Q: The target is a sugar O-acyltransferase of the sialic acid O-acetyltransferase NeuD family.

Target sequence: MANPDLVAVGMCGNLLEIWEALEASYRITAILDDNPALQGTAFEGVPIRPMAEATAFPDARFLFLIGSERTFRIRHEIVARLGLPASRFATVVHPSAAVSRFATLGHGVGIYAGAVVTSNAVIGEHVLILPQTVVHHDVTIGACSLVGSGCILAGGVQVGERCYIGSGSRIRPGITVGGGSLVGMGAVVTRDVAPGSVVAGVPARPV

Starting minibinder: MPSFSPEFIREFRSILARFGLSREFAGYDFNNPEDVSEIAQFAGLLADRGDIETSNAIMELLRRHAAEQARRRRRR

Folding the sequences together gives this model.
């Protein structure tokens, strides 16, 4: 039985870190990236094509992997340029991740190696949860947020839409991180974070 | 991974300064293809927001660099 087709969106570190999980479940037919230097090239035999070619793959599922500390607030605009309904995006869970059957995962979610998503977590569409992050019970993570590696989101934490949760950060139980916020690498968040904020440090403070 | 010449970096910074974007791209590593991909994504959004002139200037520079790098690969 042949694996279904998948198109990866973004030739980036987020793709590299989930590549083997994608290969296990899908035939990767293209990588979409608008960098002109990548056109006419391939990664592991998979051609790299412009984003506008998304519509050339009517039978494929998609995984949106673009995003960084600099672009996290605009990921929703970038993915919208593909012109695809949410149902076209696959949710991919690395085989080594542990996801509770009581968790809810939206479309286009990526759960990376060794990540743990526990009971009653609600993960919005296009969220990426990088390796070894722990998402405790009753945590919510809004659409298009990026959660770095090795984070601890304690019980009942609410992360808004379009946030960047830096690797190694710790967020105390019940804290709200307002949408569009950046939590710096290694931060310890002990108080609610207002929308659109940048916080860093131990304890985290606005920067 | 292709690296950008000092001439390319100066030209790119000149374009950014002309359009008031130097701050947005501070800290980008032009030798990192992923950072260049982000610049291309930003250019696409500029076009969507109606800033066609800036988008075209950025993309033209990126295409010229890619063509130069392709020529260098053929000559090795």
């Amino acid at each position: 039985m042949a694996n279904p087709d998948l198109v990866a969106v973004g030739m980036c570190g987020n793709l590299l870190e989930i590549w083997e999980a994608l290969e296990a479940s899908y035939r990767i037919t293209a990588i979409l990236d608008d960098n002109p230097a990548l056109q006419g090239t391939a990664f592991e035999g998979v051609p790299i094509r412009p984003m506008a070619e998304a519509t050339a793959f009517p039978d494929a599922r998609f995984l949106f992997l673009i995003g960084s500390e600099r672009t996290f607030r605009i990921r929703h605009e970038i993915v919208a340029r593909l012109g695809l309904p949410a149902s076209r995006f696959a949710t991919v869970v690395h085989p080594s991740a542990a996801v509770s059957r009581f968790a809810t995962l939206g479309h286009g979610v990526g759960i990376y190696a060794g990540a743990v998503v526990t009971s009653n977590a609600v993960i919005g569409e296009h969220v990426l949860i990088l390796p070894q992050t722990v998402v405790h019970h009753d945590v919510t993570i809004g659409a298009c947020s990026l959660v770095g590696s090795g984070c601890i989101l304690a019980g009942g934490v609410q992360v808004g839409e379009r946030c960047y949760i830096g690797s190694g950060s710790r967020i105390r139980p019940g804290i709200t991180v307002g949408g569009g916020s950046l939590v710096g690498m290694g931060a310890v968040v002990t108080r609610d974070v207002a929308p659109g904020s940048v916080v860093a440090g131990v304890p985290a403070r606005p920067v | 991974m292709p690296s950008f010449s000092p001439e390319f970096i100066r030209e790119f910074r000149s374009i950014l300064a002309r359009f008031g974007l130097s701050r947005e791209f501070a800290g980008y590593d032009f030798n990192n293809p992923e950072d260049v991909s982000e610049i291309a994504q930003f250019a696409g959004l500029l076009a969507d927001r109606g800033d066609i002139e800036t988008s075209n200037a950025i993309m033209e520079l990126l295409r010229r660099h890619a063509a130069e790098q392709a020529r260098r690969r053929r000559r090795r």

All structures and binding effects here are computed predictions, not measurements.

Binder G44, in helix 3, only grazes the target's R81. If we introduce G44H, should we expect an improvement?

A: Yes, improvement is expected. H44 lies against the target's D34 and R81 and hydrogen-bonds to D34, as does binder Q41, though some nearby contacts fade. Histidine probably fills a polar space that glycine leaves empty. This mutant becomes the reference, the best design so far, on which further mutations are made.

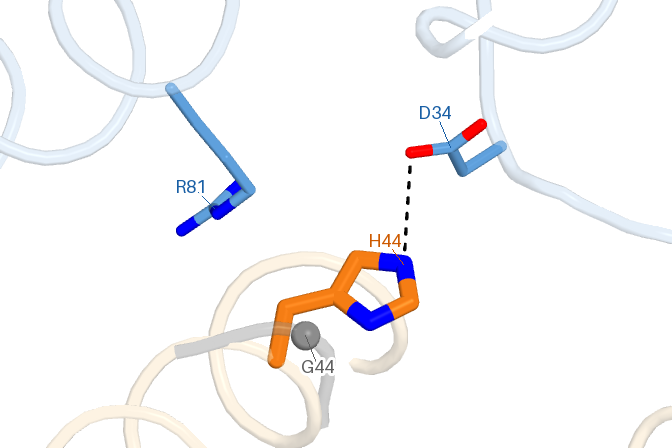
G44H beside target D34 and R81, with the old side chain gray, the new one orange and target residues blue. Throughout, dashed lines are the polar contacts of just the one model drawn; some don't hold up in repeat predictions, and the text doesn't count them.

Q: R49, in helix 3, forms a salt bridge with the target's E77. How would you characterise R49K?

A: Neutral: predicted binding is about the same. Lysine keeps the bridge, so either positive side chain seems to serve. The reference stays.

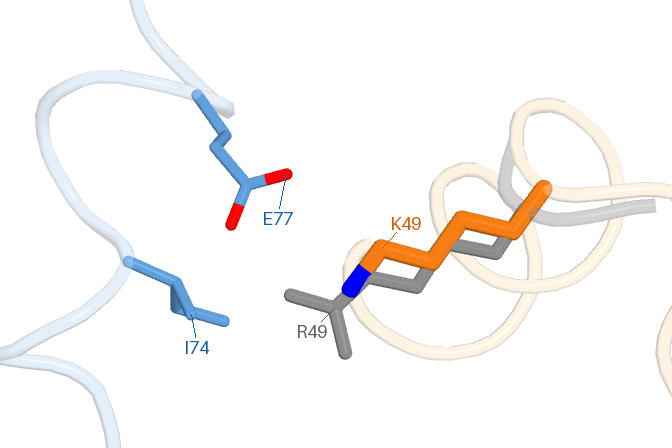
R49K near target I74 and E77.

Q: I9, in helix 1, has no lasting target contact. E34, in helix 3, rests on the target's C12 and hydrogen-bonds to its G13 backbone. Does I9Q with E34D leave affinity intact?

A: No, predicted affinity drops, and the pair is set aside. Q9 stays clear of the target and D34 keeps the glutamate's contacts, so these contacts do not show which mutation is responsible.

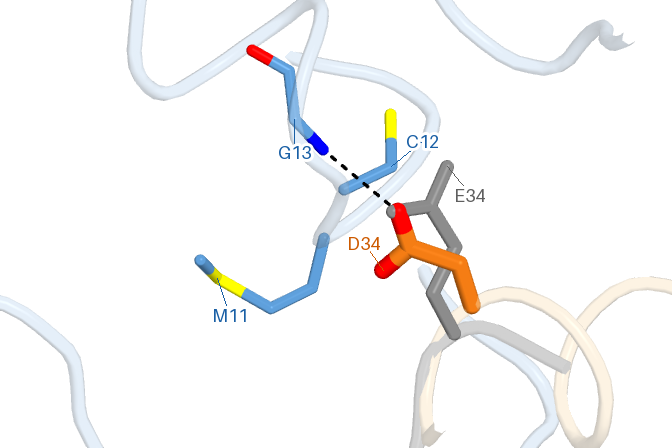
E34D near target M11, C12 and G13.

Q: What is the expected effect of E34D alone, at that same C12 and G13 site?

A: It is expected to diminish binding, so E34 stays. Aspartate still reaches both residues, but backbone hydrogen bonds from binder G27 to target R70 and binder P33 to target N35 disappear. The shorter side chain may make the binder shift to hold on.

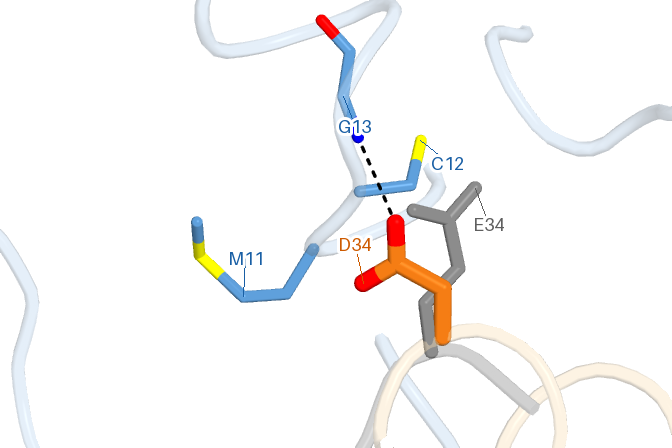
E34D alone, with target M11, C12 and G13.

Q: The backbone of loop residue G27 bonds to the target's R70, and R49 pairs with its E77. Should G27L with R49E improve the binder?

A: No, expect a decline. L27 only brushes R70, and E49 puts a negative charge beside E77. Repulsion and the lost backbone bond could both contribute. Neither mutation is kept.

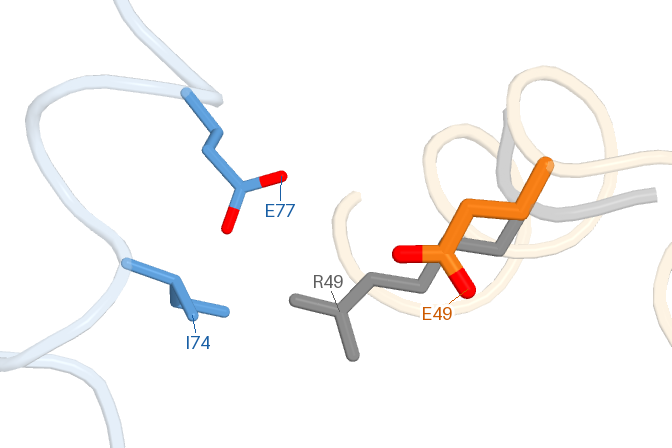
R49E near target I74 and E77.

Q: In helix 3, E38 hydrogen-bonds to the target's S68 and rests on T71, while L45 lies against its I74 and E77. Characterise E38T with L45Y.

A: Strongly unfavourable in the prediction, and discarded. The binder has no reliable placement, so new contacts cannot be read. Threonine may be too short to reach S68, or tyrosine too bulky for its site.

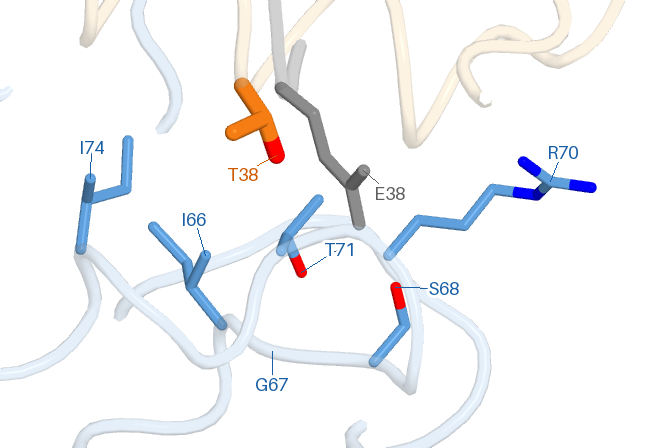
E38T with target I66, G67, S68, R70, T71 and I74.

Q: Loop residue A26 just skims the target's R70. Does A26R leave affinity intact?

A: Yes, predicted affinity is intact. The arginine finds no steady partner, which probably explains the indifference. The reference is unchanged.

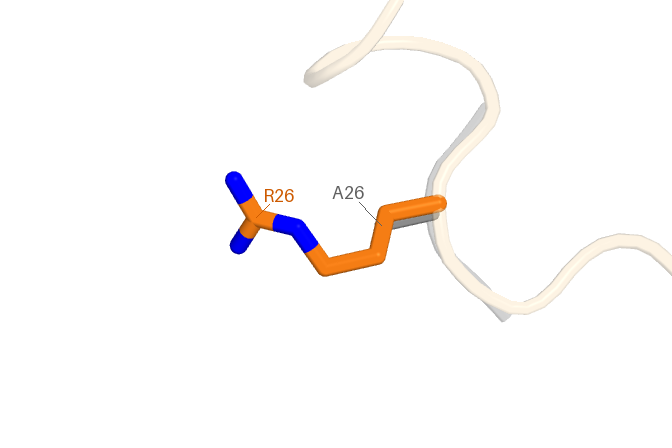
A26R, with no target residue close enough to draw.

Q: P33, in helix 3, makes a backbone hydrogen bond to the target's N35, and R49 bridges to its E77. What should P33Q with R49K do?

A: They are expected to have no real effect. Both interactions survive, and Q33 also bonds to the target's M11 backbone and touches its L38. Extra contacts need not bring a net gain, and the pair is not adopted.

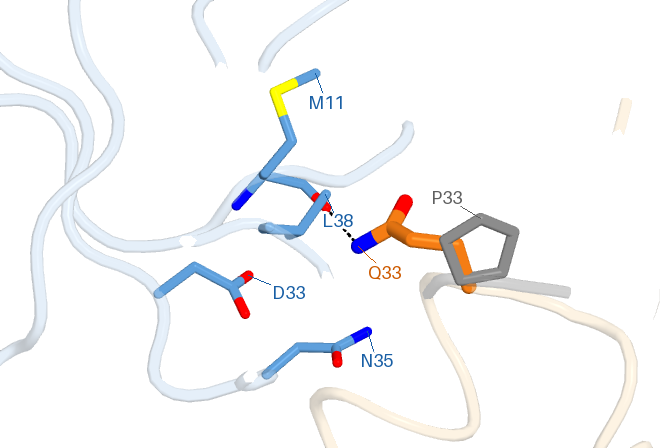
P33Q with target M11, D33, N35 and L38.

Q: Loop residue F30 has no steady target contact. If we combine F30L with R49K, at the bridge to target E77, should we expect improvement?

A: Yes, improvement is expected, and both enter the reference. K49 keeps the bridge and L30 stays off the target. Since R49K alone is neutral, F30L is the likelier source, though the contacts do not explain why.

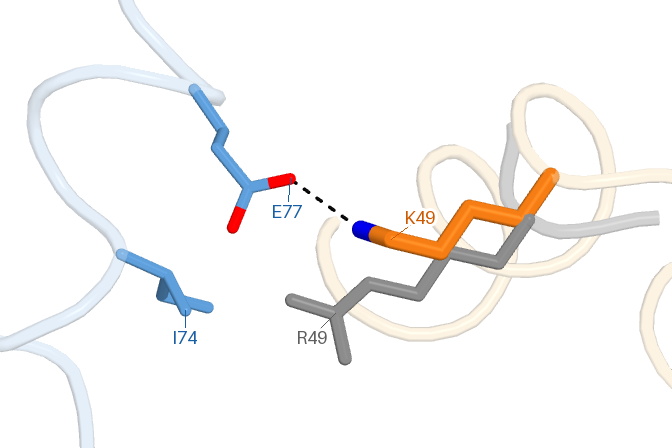
R49K beside target I74 and E77.

Q: P33 has its backbone bond to target N35, and A66, in helix 4, sits on the target's P36 and A37. Characterise P33E with A66S.

A: Unfavourable: predicted binding suffers, although those contacts persist. Glutamate may be unwelcome near the target's acidic D33 and D34, or serine may suit a nonpolar patch less well. The reference stands.

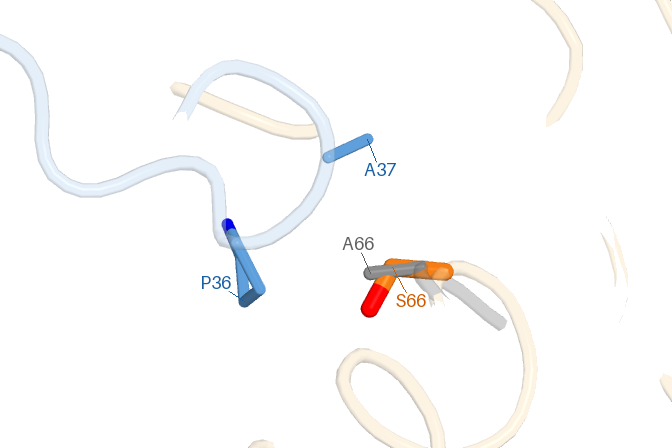
A66S against target P36 and A37.

Q: In helix 3, Q41 hydrogen-bonds to the target's D34 and touches its I78, while F42 has no regular partner. Does Q41A with F42I leave affinity intact?

A: No, predicted affinity actually increases, and both are carried forward. A41 gives up the hydrogen bond but keeps I78. I42 meets the target's I74, binder L45 shifts from I74 to I78, and E38 gains a bond to target T71. Nonpolar side chains plausibly fit these isoleucines better, though neither mutation can be credited separately.

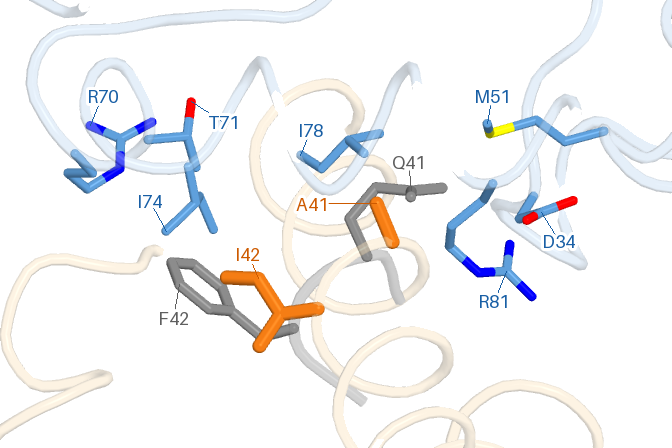
Q41A and F42I with target D34, M51, R70, T71, I74, I78 and R81.

Q: L45 now lies against the target's E77, I78 and R81. What is the expected effect of L45A?

A: It is expected to diminish binding. Alanine scarcely reaches the target's I74, E77 and R81 and loses I78, probably leaving a gap. L45 stays.

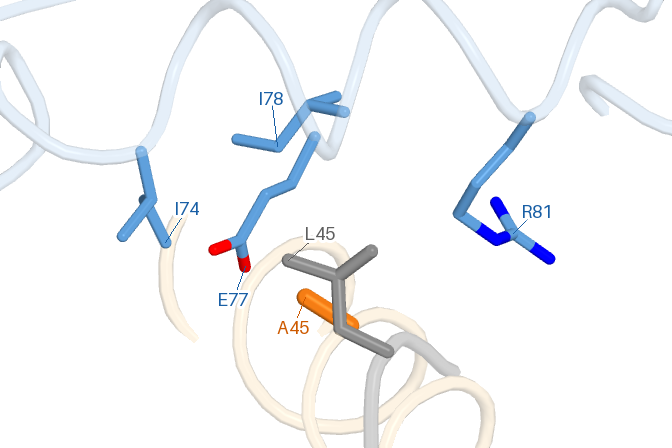
L45A with target I74, E77, I78 and R81.

Q: A41 touches the target's I78. Should we expect A41L to improve the binder?

A: No, expect no meaningful change. Leucine adds the target's M51 and I66, but binder I42 loses I74, L45 loses I78, and E38 loses its bond to T71. Gains and losses seem to cancel, so A41 remains.

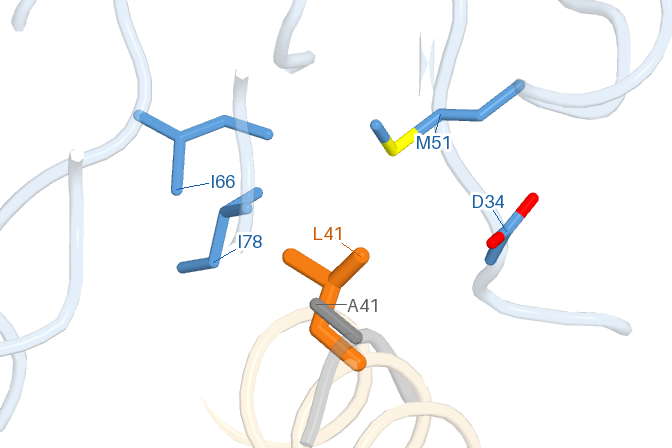
A41L with target D34, M51, I66 and I78.

Q: E38 hydrogen-bonds to the target's S68 and T71, and R63, in helix 4, rests on its P36. Characterise E38R with R63M.

A: Very unfavourable: predicted binding falls sharply, and the model cannot place the binder with confidence. A positive charge near the target's R70 is a plausible cause, but R63M may contribute. Both are dropped.

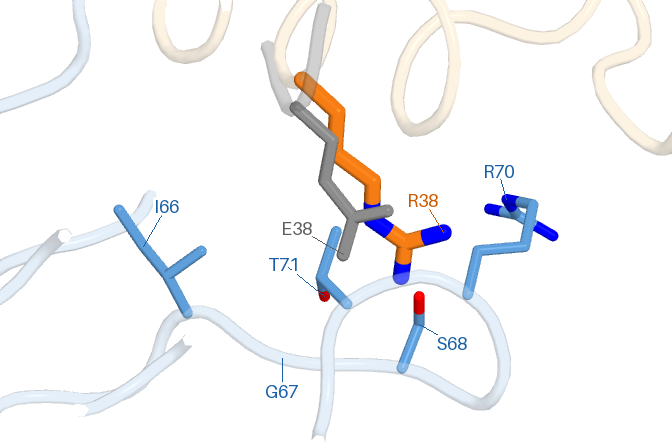
E38R laid onto the reference's pose, with target I66, G67, S68, R70 and T71.

Q: S37, in helix 3, hydrogen-bonds to the target's D33, and E38 to its S68 and T71. Does S37Y with E38H leave affinity intact?

A: No, predicted affinity drops steeply, and the binding arrangement becomes uncertain. Tyrosine may crowd a site suited to serine, while histidine lacks glutamate's negative charge. The reference keeps S37 and E38.

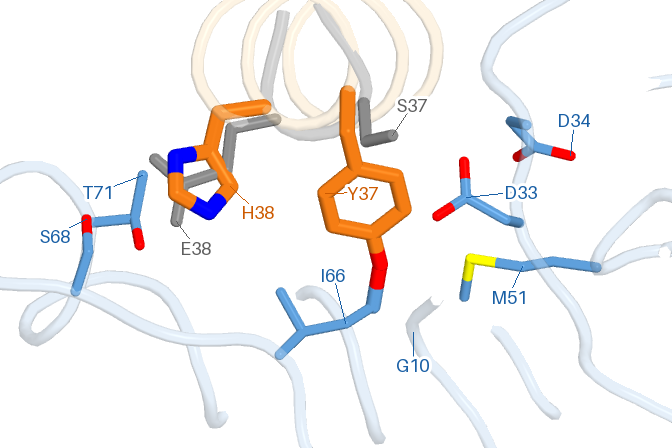
S37Y and E38H with target G10, D33, D34, M51, I66, S68 and T71.

Q: What is the expected effect of L45K, where leucine meets the target's E77, I78 and R81?

A: It is expected to diminish binding greatly, so it is not kept. Lysine touches the target's I74 and E77 without forming a salt bridge, and loses I78 and R81. A charge among nonpolar groups and near R81 probably costs more than alanine's gap.

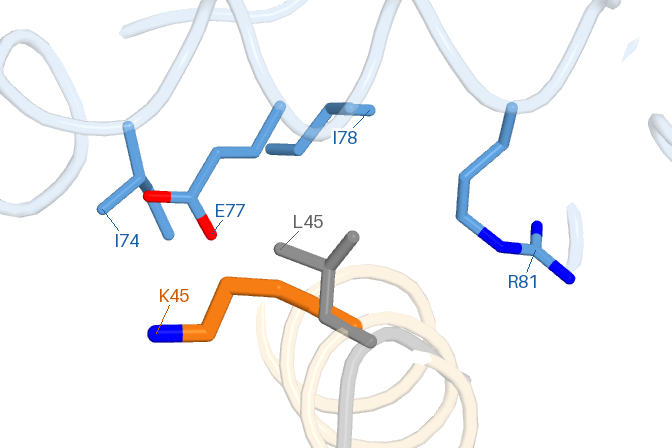
L45K with target I74, E77, I78 and R81.

Q: E38 bonds to the target's S68 and T71. H44 bonds to its D34 and leans on D34 and R81. Should E38H with H44W improve the binder?

A: No, expect a large decline. H38 keeps the bond to S68 but not to T71. W44 leaves D34 for the target's M51, I78, R81 and L82, and binder L45 loses R81. The added nonpolar contact apparently cannot offset the lost polar bonds, though the blame cannot be divided. The reference holds.

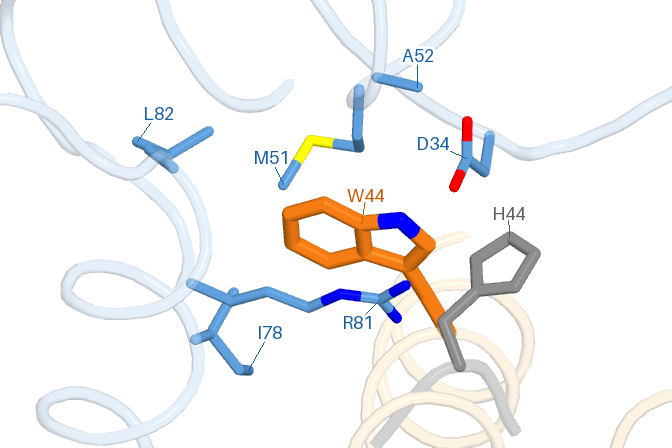
H44W with target D34, M51, A52, I78, R81 and L82.

Q: Neither F8, in helix 1, nor T54, in helix 4, has a steady target contact. Characterise F8Y with T54A.

A: Favourable: predicted binding improves, and this mutant becomes the reference. Both positions remain off the target, while binder M1 now touches the target's A37. The contacts offer little explanation, though alanine may steady helix 4.

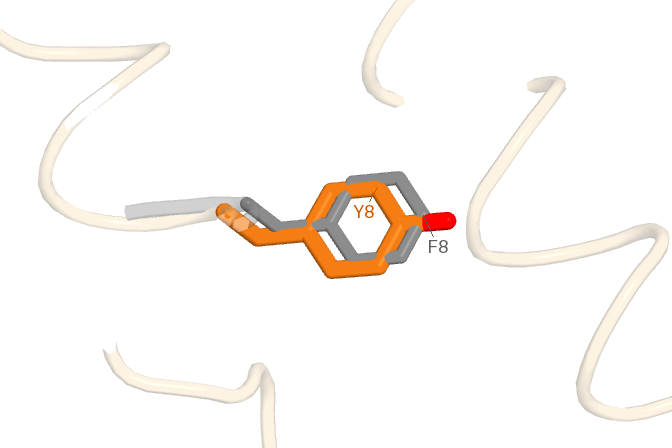
F8Y, with no target residue near enough to draw.

Q: Which design is best overall?

A: That last mutant, carrying F8Y, F30L, Q41A, F42I, G44H, R49K and T54A. It is predicted to be far better than the start, with a confidently modelled interface.

Final sequence: MPSFSPEYIREFRSILARFGLSREFAGYDLNNPEDVSEIAAIAHLLADKGDIEASNAIMELLRRHAAEQARRRRRR

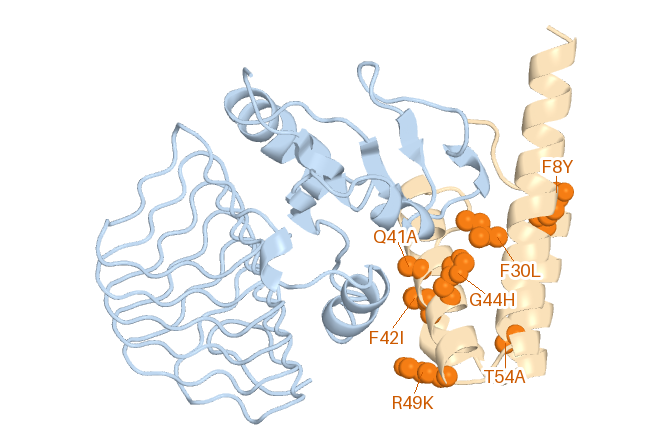
The final complex, with the target pale blue, the binder pale orange and side chains that differ from the start as orange spheres.

Q: What does this target want from a binder?

A: The predictions favour an interface carried by helix 3, with a nonpolar centre against the target's I74 and I78. That means leucine at binder position 45, isoleucine at 42, and alanine or leucine at 41.

Around it they favour matched polar groups: glutamate at 34 for the target's G13 backbone, histidine at 44 between its D34 and R81, and lysine or arginine at 49 for its E77. Glutamate at 38, bonding to target S68 and T71, looks especially important, since every mutant replacing it fares far worse, although each carries a second mutation.

The best design also keeps S37 on target D33, D35 and D48 paired with target R70 and R81, and helix 4 over target P36 and A37.

The predictions disfavour shortening E34 and putting alanine or lysine at 45. With less certainty, because these come in pairs, they disfavour an acid at 49 and large aromatics at 37, 44 or 45. More contacts alone do not ensure better predicted binding, and positions off the interface, such as 8, 30 and 54, are worth exploring.